# Substitutions in a nanobody against Beta-Ig-H3/fasciclin

The target was a bacterial Beta-Ig-H3/fasciclin protein.

Target sequence: MATIIETIRNDARLNSLAVSLEKAGLAATLDGAGPYTLFAPDDTAYARMNFAEQLKDIPNLIETMNYHLVAEKLTAAQVSASDFISTENGKSLTVEHDEGEAVIDNAKIVSGDIECSNGIIHIIDNVFQPRLSGWYREDLS

Starting nanobody, numbered sequentially along the chain: QVQLVESGGGLVQVGGSLRLSCVVSGSVDVIAYEGWYRQAPGKRREMVADINYYGNTNYAGSVKGRFTISRDNAKKTSYLQMNNVKPEDTGVYYCRLLSYGRYWGQGTQVTVSS

Here is the predicted structure of the unmutated complex.
Amino acid sequence: MATIIETIRNDARLNSLAVSLEKAGLAATLDGAGPYTLFAPDDTAYARMNFAEQLKDIPNLIETMNYHLVAEKLTAAQVSASDFISTENGKSLTVEHDEGEAVIDNAKIVSGDIECSNGIIHIIDNVFQPRLSGWYREDLS
Amino acid sequence: QVQLVESGGGLVQVGGSLRLSCVVSGSVDVIAYEGWYRQAPGKRREMVADINYYGNTNYAGSVKGRFTISRDNAKKTSYLQMNNVKPEDTGVYYCRLLSYGRYWGQGTQVTVSS
Repeated sequence: MATIIETIRNDARLNSLAVSLEKAGLAATLDGAGPYTLFAPDDTAYARMNFAEQLKDIPNLIETMNYHLVAEKLTAAQVSASDFISTENGKSLTVEHDEGEAVIDNAKIVSGDIECSNGIIHIIDNVFQPRLSGWYREDLS
Repeated sequence: QVQLVESGGGLVQVGGSLRLSCVVSGSVDVIAYEGWYRQAPGKRREMVADINYYGNTNYAGSVKGRFTISRDNAKKTSYLQMNNVKPEDTGVYYCRLLSYGRYWGQGTQVTVSS
């Protein structure tokens, strides 16, 4: 069974993400022991706001890619049952429901539960933006 | 090899102030994110405050208006200024750094007493 990074490198939908993960220094992590969950924006998601261009800035790339990474294995059902998900960025993703469908920050899962030897991948329809999303949905104790 | 060392913790009275420091040692190409987290006994580690490469800051609702994160890039140091502390602020405070690697400090104890 392939690791998360091997799976991403071999998926024709995830070309921009593969480049971003290499540049962010996450390839070794995603080839390691895990467990991880990776929320994987596809090439269509990248195109929406020209994220390939926006993520040329290395500090932004690092912050953003780590916002897609979770240091535990979460199935799509477990994601849907959560209110908040802690990321490796440090900020949490917020999970809400729109007409019964889970919305994670600004994205929906389009192809979930892709099993890897060191975790799980959920392909999503938008790029998470830690500067815009994590602020308003953090736990307000 | 990158290390984060917190300091400045200790005993502080309710309503008092304390400043925590986190010094980054070792070679770091870029610091994309610095954060302060805390963990009270029996609770999960929670984000308190953070600051990114561009100076954008974020605060947990429970500390907003009382705590301030800042940094000195020349000293590779981040600070958490804790004002008007409450008993709920008691816990171990950790700094976090994002670069190409992800790093945690060892923690510094803050105890708020009446």

Nothing here was measured: every structure and every effect on binding was predicted.

## CDR2 and the neighbouring loops

The first trial put lysine in place of the binder's Tyr54, and as I see it, this was a non-event for predicted binding. The CDR2 tyrosine had hydrogen-bonded to the target's Asp57 and Asn60 backbone and rested against Arg131. Lysine only grazed Asp57, but binder Tyr53 picked up contacts with target Asp57 and Asn60, perhaps compensating. The starting design remained the current lead.

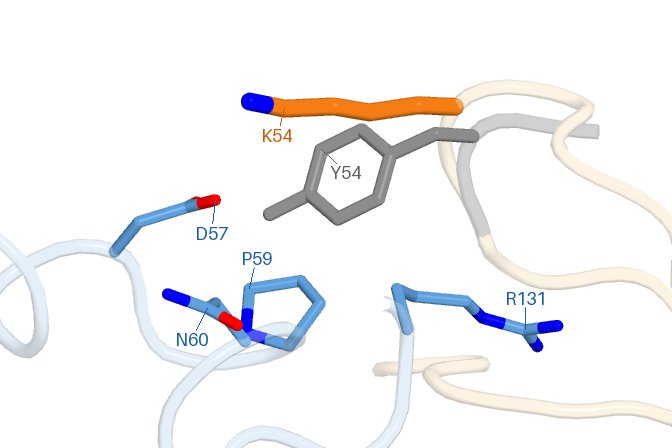
Lysine (orange) in place of Tyr54 (gray), with target Asp57, Asn60 and Arg131 (blue). Dashes in these pictures mark polar contacts in a single prediction; the text follows the consensus of the predictions, so the two can differ.

With isoleucine in place of Ala32, phenylalanine in place of Tyr53 and methionine in place of Leu98, predicted affinity decreased relative to the current lead. The original residues, one per CDR, had together covered target Pro59, Ile62, Asn66 and Asn89. The variant could not be placed reliably, leaving the cause open.

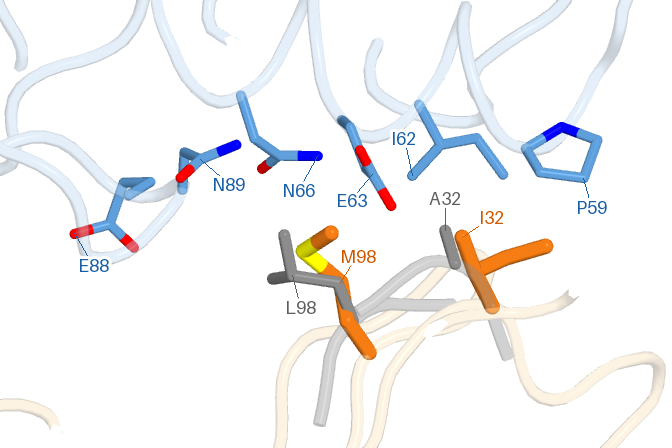
Methionine in place of Leu98 and isoleucine in place of Ala32, near target Pro59, Ile62 and Asn66.

A variant with lysine in place of Tyr54, aspartate in place of Asn58 and glycine in place of Ser99 was predicted to bind more tightly, and became the current lead. Asn58 had only brushed target Lys91, whereas aspartate formed salt bridges with Lys91 and Arg131. Binder positions 54 and 99 made only glancing contact, and binder Asn52 lost its hydrogen bond to target Glu63. I suspect the new charge pairing helped, though this trial did not isolate it.

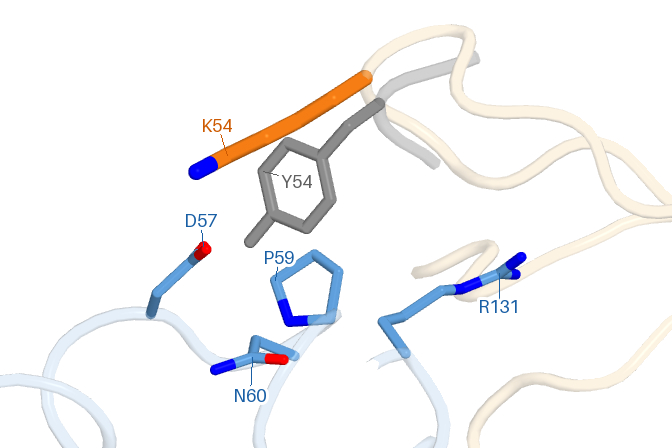
Lysine in place of Tyr54, near target Asp57, Pro59, Asn60 and Arg131.

With glutamate in place of Asp29, histidine in place of Asn52 and isoleucine in place of Asn56, the modelled grip was tighter than before, and all three were carried forward. His52 kept the asparagine's contact with target Arg131 and added a hydrogen bond to Asn60, plausibly through its longer reach. Neither Glu29 in CDR1 nor Ile56 in CDR2 touched the target consistently, but the credit could not be divided.

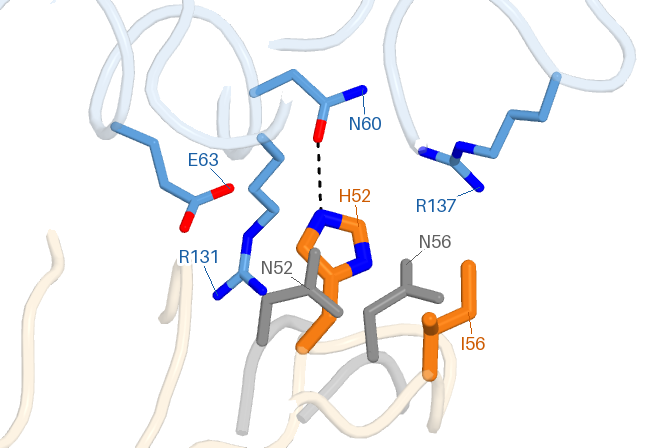
Histidine in place of Asn52 and isoleucine in place of Asn56, near target Asn60, Arg131 and Arg137.

## CDR3 and the target's Glu88 loop

To my eye, tryptophan in place of Arg96, arginine in place of Tyr100 and serine in place of Arg102 added up to a large loss for predicted binding. Arg96 had hydrogen-bonded to the target backbone at Glu88 and Asn89, Tyr100 had lain on target Ala24, Gly25, Ile58 and Ile62, and Arg102 had paired with Glu88. No trustworthy complex emerged, but a charge seemed a poor match for the tyrosine's nonpolar patch.

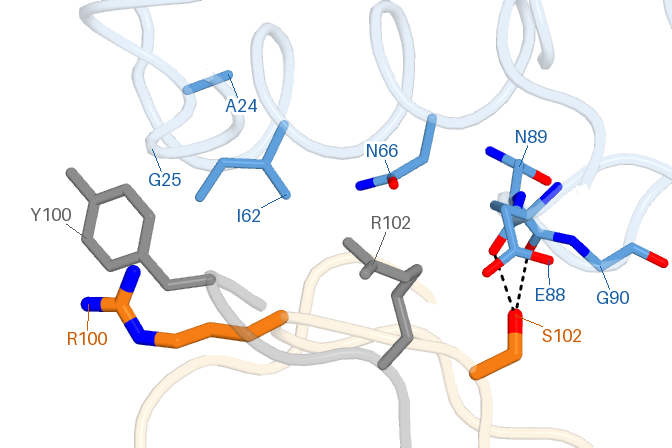
Arginine in place of Tyr100 and serine in place of Arg102, near target Ala24, Ile62 and Glu88.

With valine in place of Ile31, glutamine in place of Arg96 and tyrosine in place of Leu98, computed affinity fell far below the current lead's. Ile31 had merely skimmed target Pro59, while Leu98 had sat against the target helix at Ile62, Glu63 and Asn66. Disturbing Arg96 or Leu98 seemed the likelier cause, though there was no dependable structure to check.

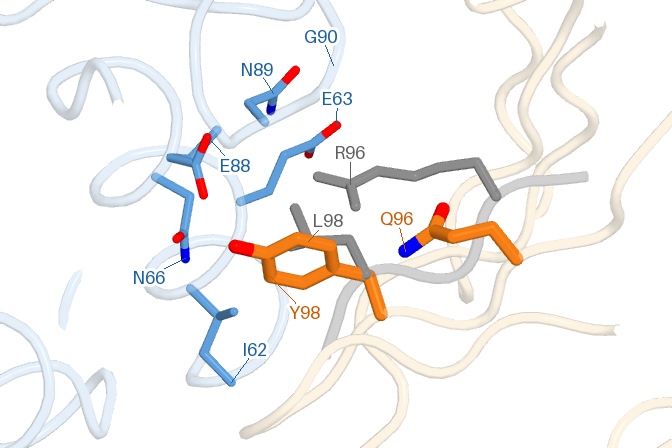
Tyrosine in place of Leu98 and glutamine in place of Arg96, near target Ile62, Asn66 and Glu88.

Taken alone, serine in place of Arg102 gave a variant expected to bind more tightly, and it became the current lead. Arginine had made hydrogen bonds to target Thr29 and Asn66 and a salt bridge with Glu88; serine made no lasting contact. Elsewhere, binder Met47 settled against target Gly90 and Trp135, and binder Ile56 against Arg137. The local contacts did not explain the gain, although removing a long side chain may have let the nanobody sit differently.

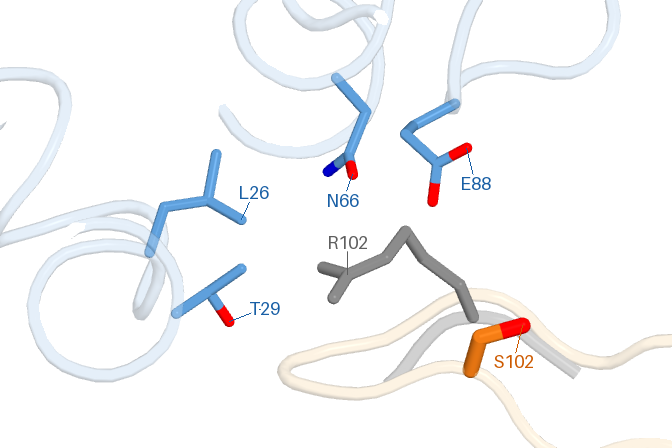
Serine in place of Arg102, near target Thr29, Asn66 and Glu88.

## CDR2 and the target's Lys91 and Arg137

With tryptophan in place of Tyr33, phenylalanine in place of Ile56 and isoleucine in place of Asp58, the predicted grip was far looser. Tyr33 had hydrogen-bonded to the target's Asn89 backbone, Ile56 had touched Arg137, and Asp58 had by now formed salt bridges with Lys91 and Arg137. Isoleucine could not supply that charge, but the variant's placement was too uncertain to interpret.

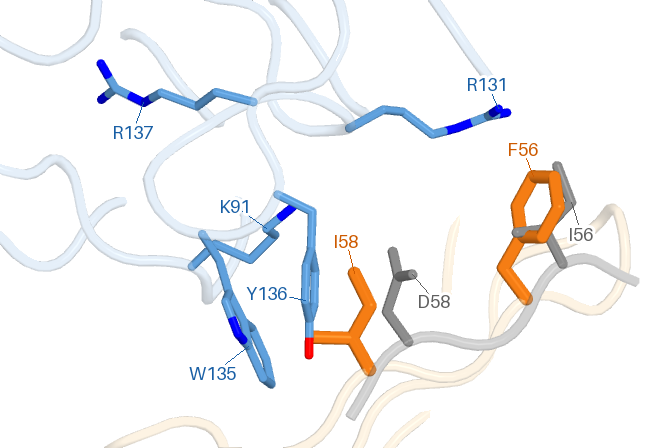
Isoleucine in place of Asp58 and phenylalanine in place of Ile56, near target Lys91, Trp135 and Arg137.

As I read it, phenylalanine in place of Asp58 was by itself a large loss for predicted binding. The ring still touched target Lys91, but the salt bridges vanished. So did the backbone hydrogen bonds from binder Thr57 and Tyr59 to target Glu138 and Tyr136. This suggested that aspartate both matched a basic patch and helped hold the two backbones together.

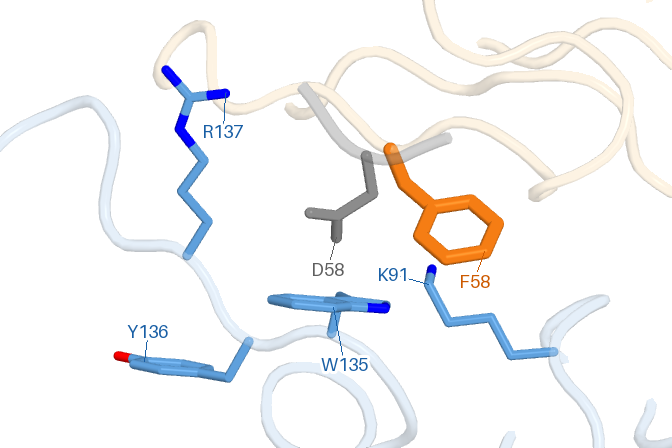
Phenylalanine in place of Asp58, near target Lys91, Trp135 and Arg137.

## Around the target's Pro59–Asn66 helix

With phenylalanine in place of Tyr33, asparagine in place of Tyr53 and tryptophan in place of Leu98, predicted affinity dropped steeply. These substitutions removed the hydroxyl near target Asn89, took away the ring resting on target Pro59 and added bulk beside the helix. Any could have mattered, and no convincing binding arrangement was found.

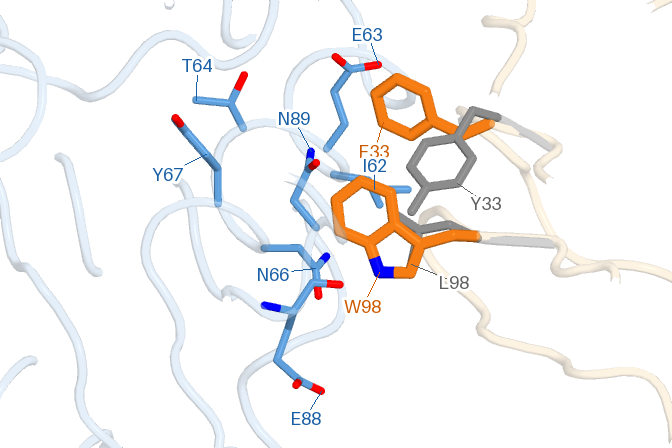
Tryptophan in place of Leu98 and phenylalanine in place of Tyr33, overlaid on the earlier pose near target Glu63, Asn66 and Asn89.

On its own, serine in place of Leu98 was predicted to bind less tightly than the current lead. The small polar side chain gave up leucine's packing against target Ile62, Glu63 and Asn66, and binder Val30 lost touch with Pro59 and Ile62. A new hydrogen bond from binder Tyr33 to target Asn66 apparently could not make up the difference.

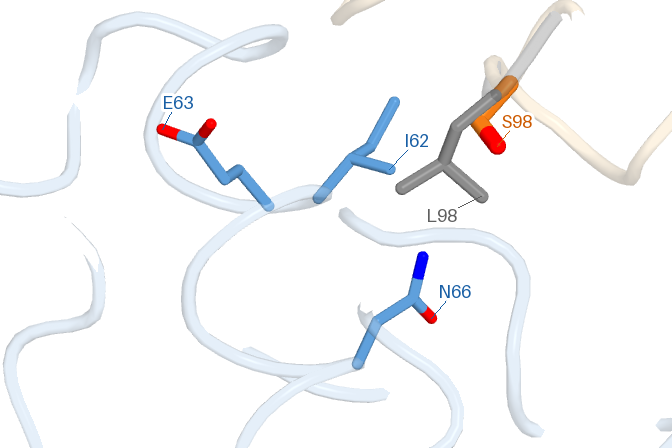
Serine in place of Leu98, near target Ile62, Glu63 and Asn66.

With glutamate in place of Asp50 in CDR2, the computed grip was looser than before. The salt bridge to target Lys91 survived, but the longer side chain brought its negative charge close to target Glu63, and the backbone bonds to target Tyr136 and Glu138 were lost. Repulsion probably made this conservative substitution costly.

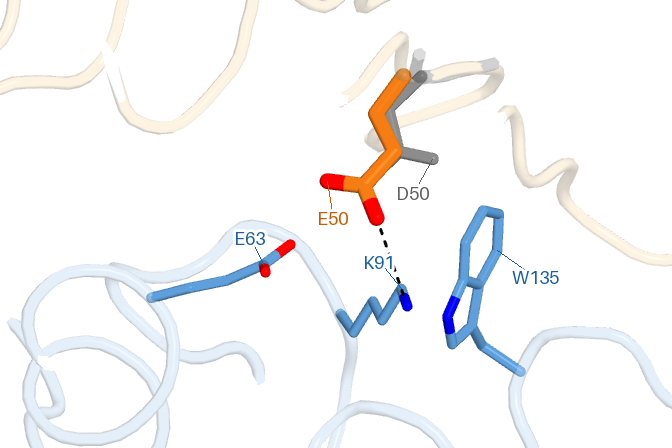
Glutamate in place of Asp50, near target Glu63, Lys91 and Trp135.

In my view, aspartate in place of His52, asparagine in place of Asp58 and serine in place of Gly99 amounted to a heavy loss for predicted binding. Asp52 gained a salt bridge with target Arg131, but lost the bond to Asn60 and sat near the like-charged Glu63. Neutral Asn58 gave up the salt bridges to target Lys91 and Arg137, while position 99 still only grazed Ile62. The result fitted a need for charge at binder position 58 without isolating it.

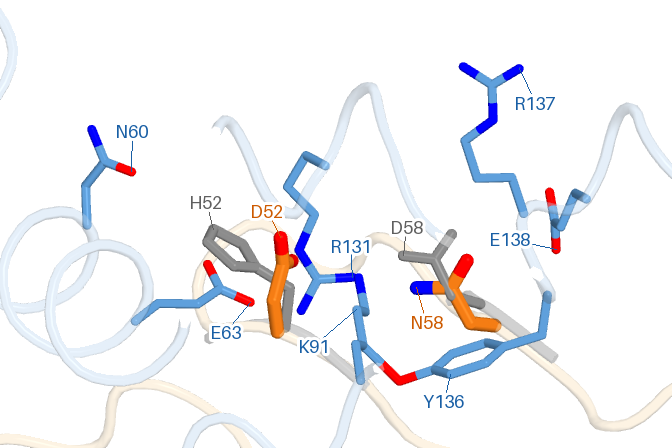
Asparagine in place of Asp58 and aspartate in place of His52, near target Glu63, Lys91, Arg131 and Arg137.

With lysine in place of Ala32, modelled affinity decreased sharply from the current lead's. This CDR1 alanine had nestled against target Pro59 and Ile62. The variant had no reliable placement, but I infer that a long, charged side chain did not fit that nonpolar spot.

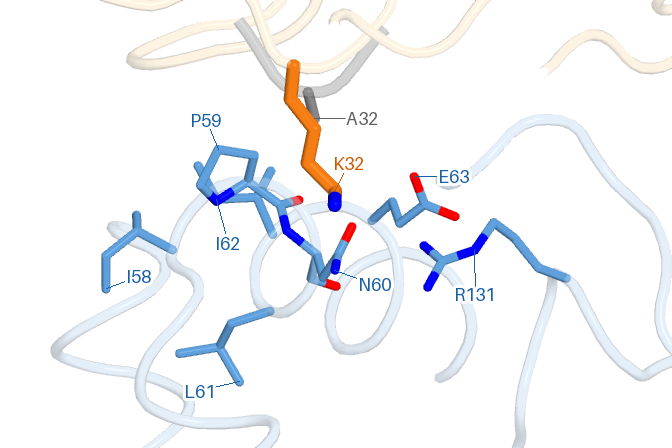
Lysine in place of Ala32, overlaid on the earlier pose near target Pro59 and Ile62.

## The base of CDR3

Taken alone, proline in place of Arg96 was expected to bind far less tightly. Proline could not donate arginine's hydrogen bonds to the target's Glu88 and Asn89 backbone, and may also have distorted CDR3. Without a credible complex, these explanations could not be separated.

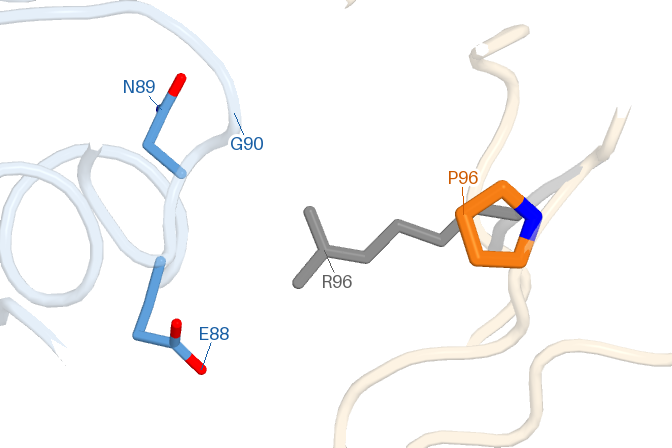
Proline in place of Arg96, overlaid on the earlier pose near target Glu88, Asn89 and Gly90.

## The whole interface

The best design came from the seventh trial: QVQLVESGGGLVQVGGSLRLSCVVSGSVEVIAYEGWYRQAPGKRREMVADIHYKGITDYAGSVKGRFTISRDNAKKTSYLQMNNVKPEDTGVYYCRLLGYGSYWGQGTQVTVSS

It carried Glu29, His52, Lys54, Ile56, Asp58, Gly99 and Ser102. Its predicted binding was far better than the starting nanobody's, with moderate confidence in the modelled interface.

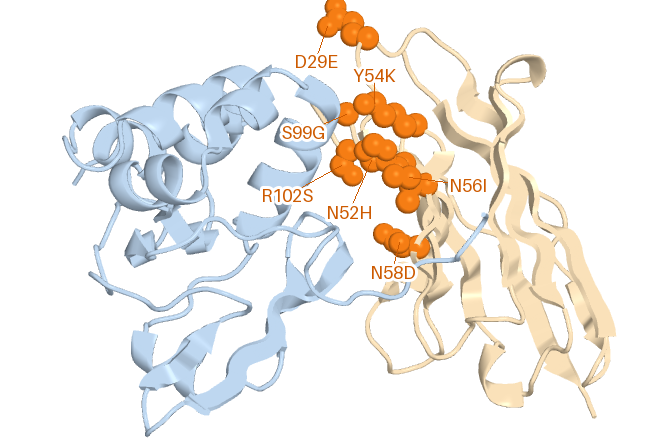
The final complex, with the target pale blue, the binder pale orange and the substituted side chains as orange spheres.

The predictions favored aspartate at binder position 58, facing target Lys91 and Arg137 and flanked by backbone pairing with Tyr136 and Glu138. They preferred the shorter aspartate to glutamate at binder position 50, and His52 reached target Asn60, though it was never tested alone. Against the target helix they favored nonpolar packing from a small Ala32 and a medium-sized Leu98, probably helped by the Tyr100 ring. Binder Arg96 supplied hydrogen bonds to the target's Glu88 loop, while position 102 did better with serine than with a salt-bridging arginine.

They argued against removing the charge at binder position 58, bringing acids near target Glu63, and giving the binder lysine at 32, serine at 98 or proline at 96.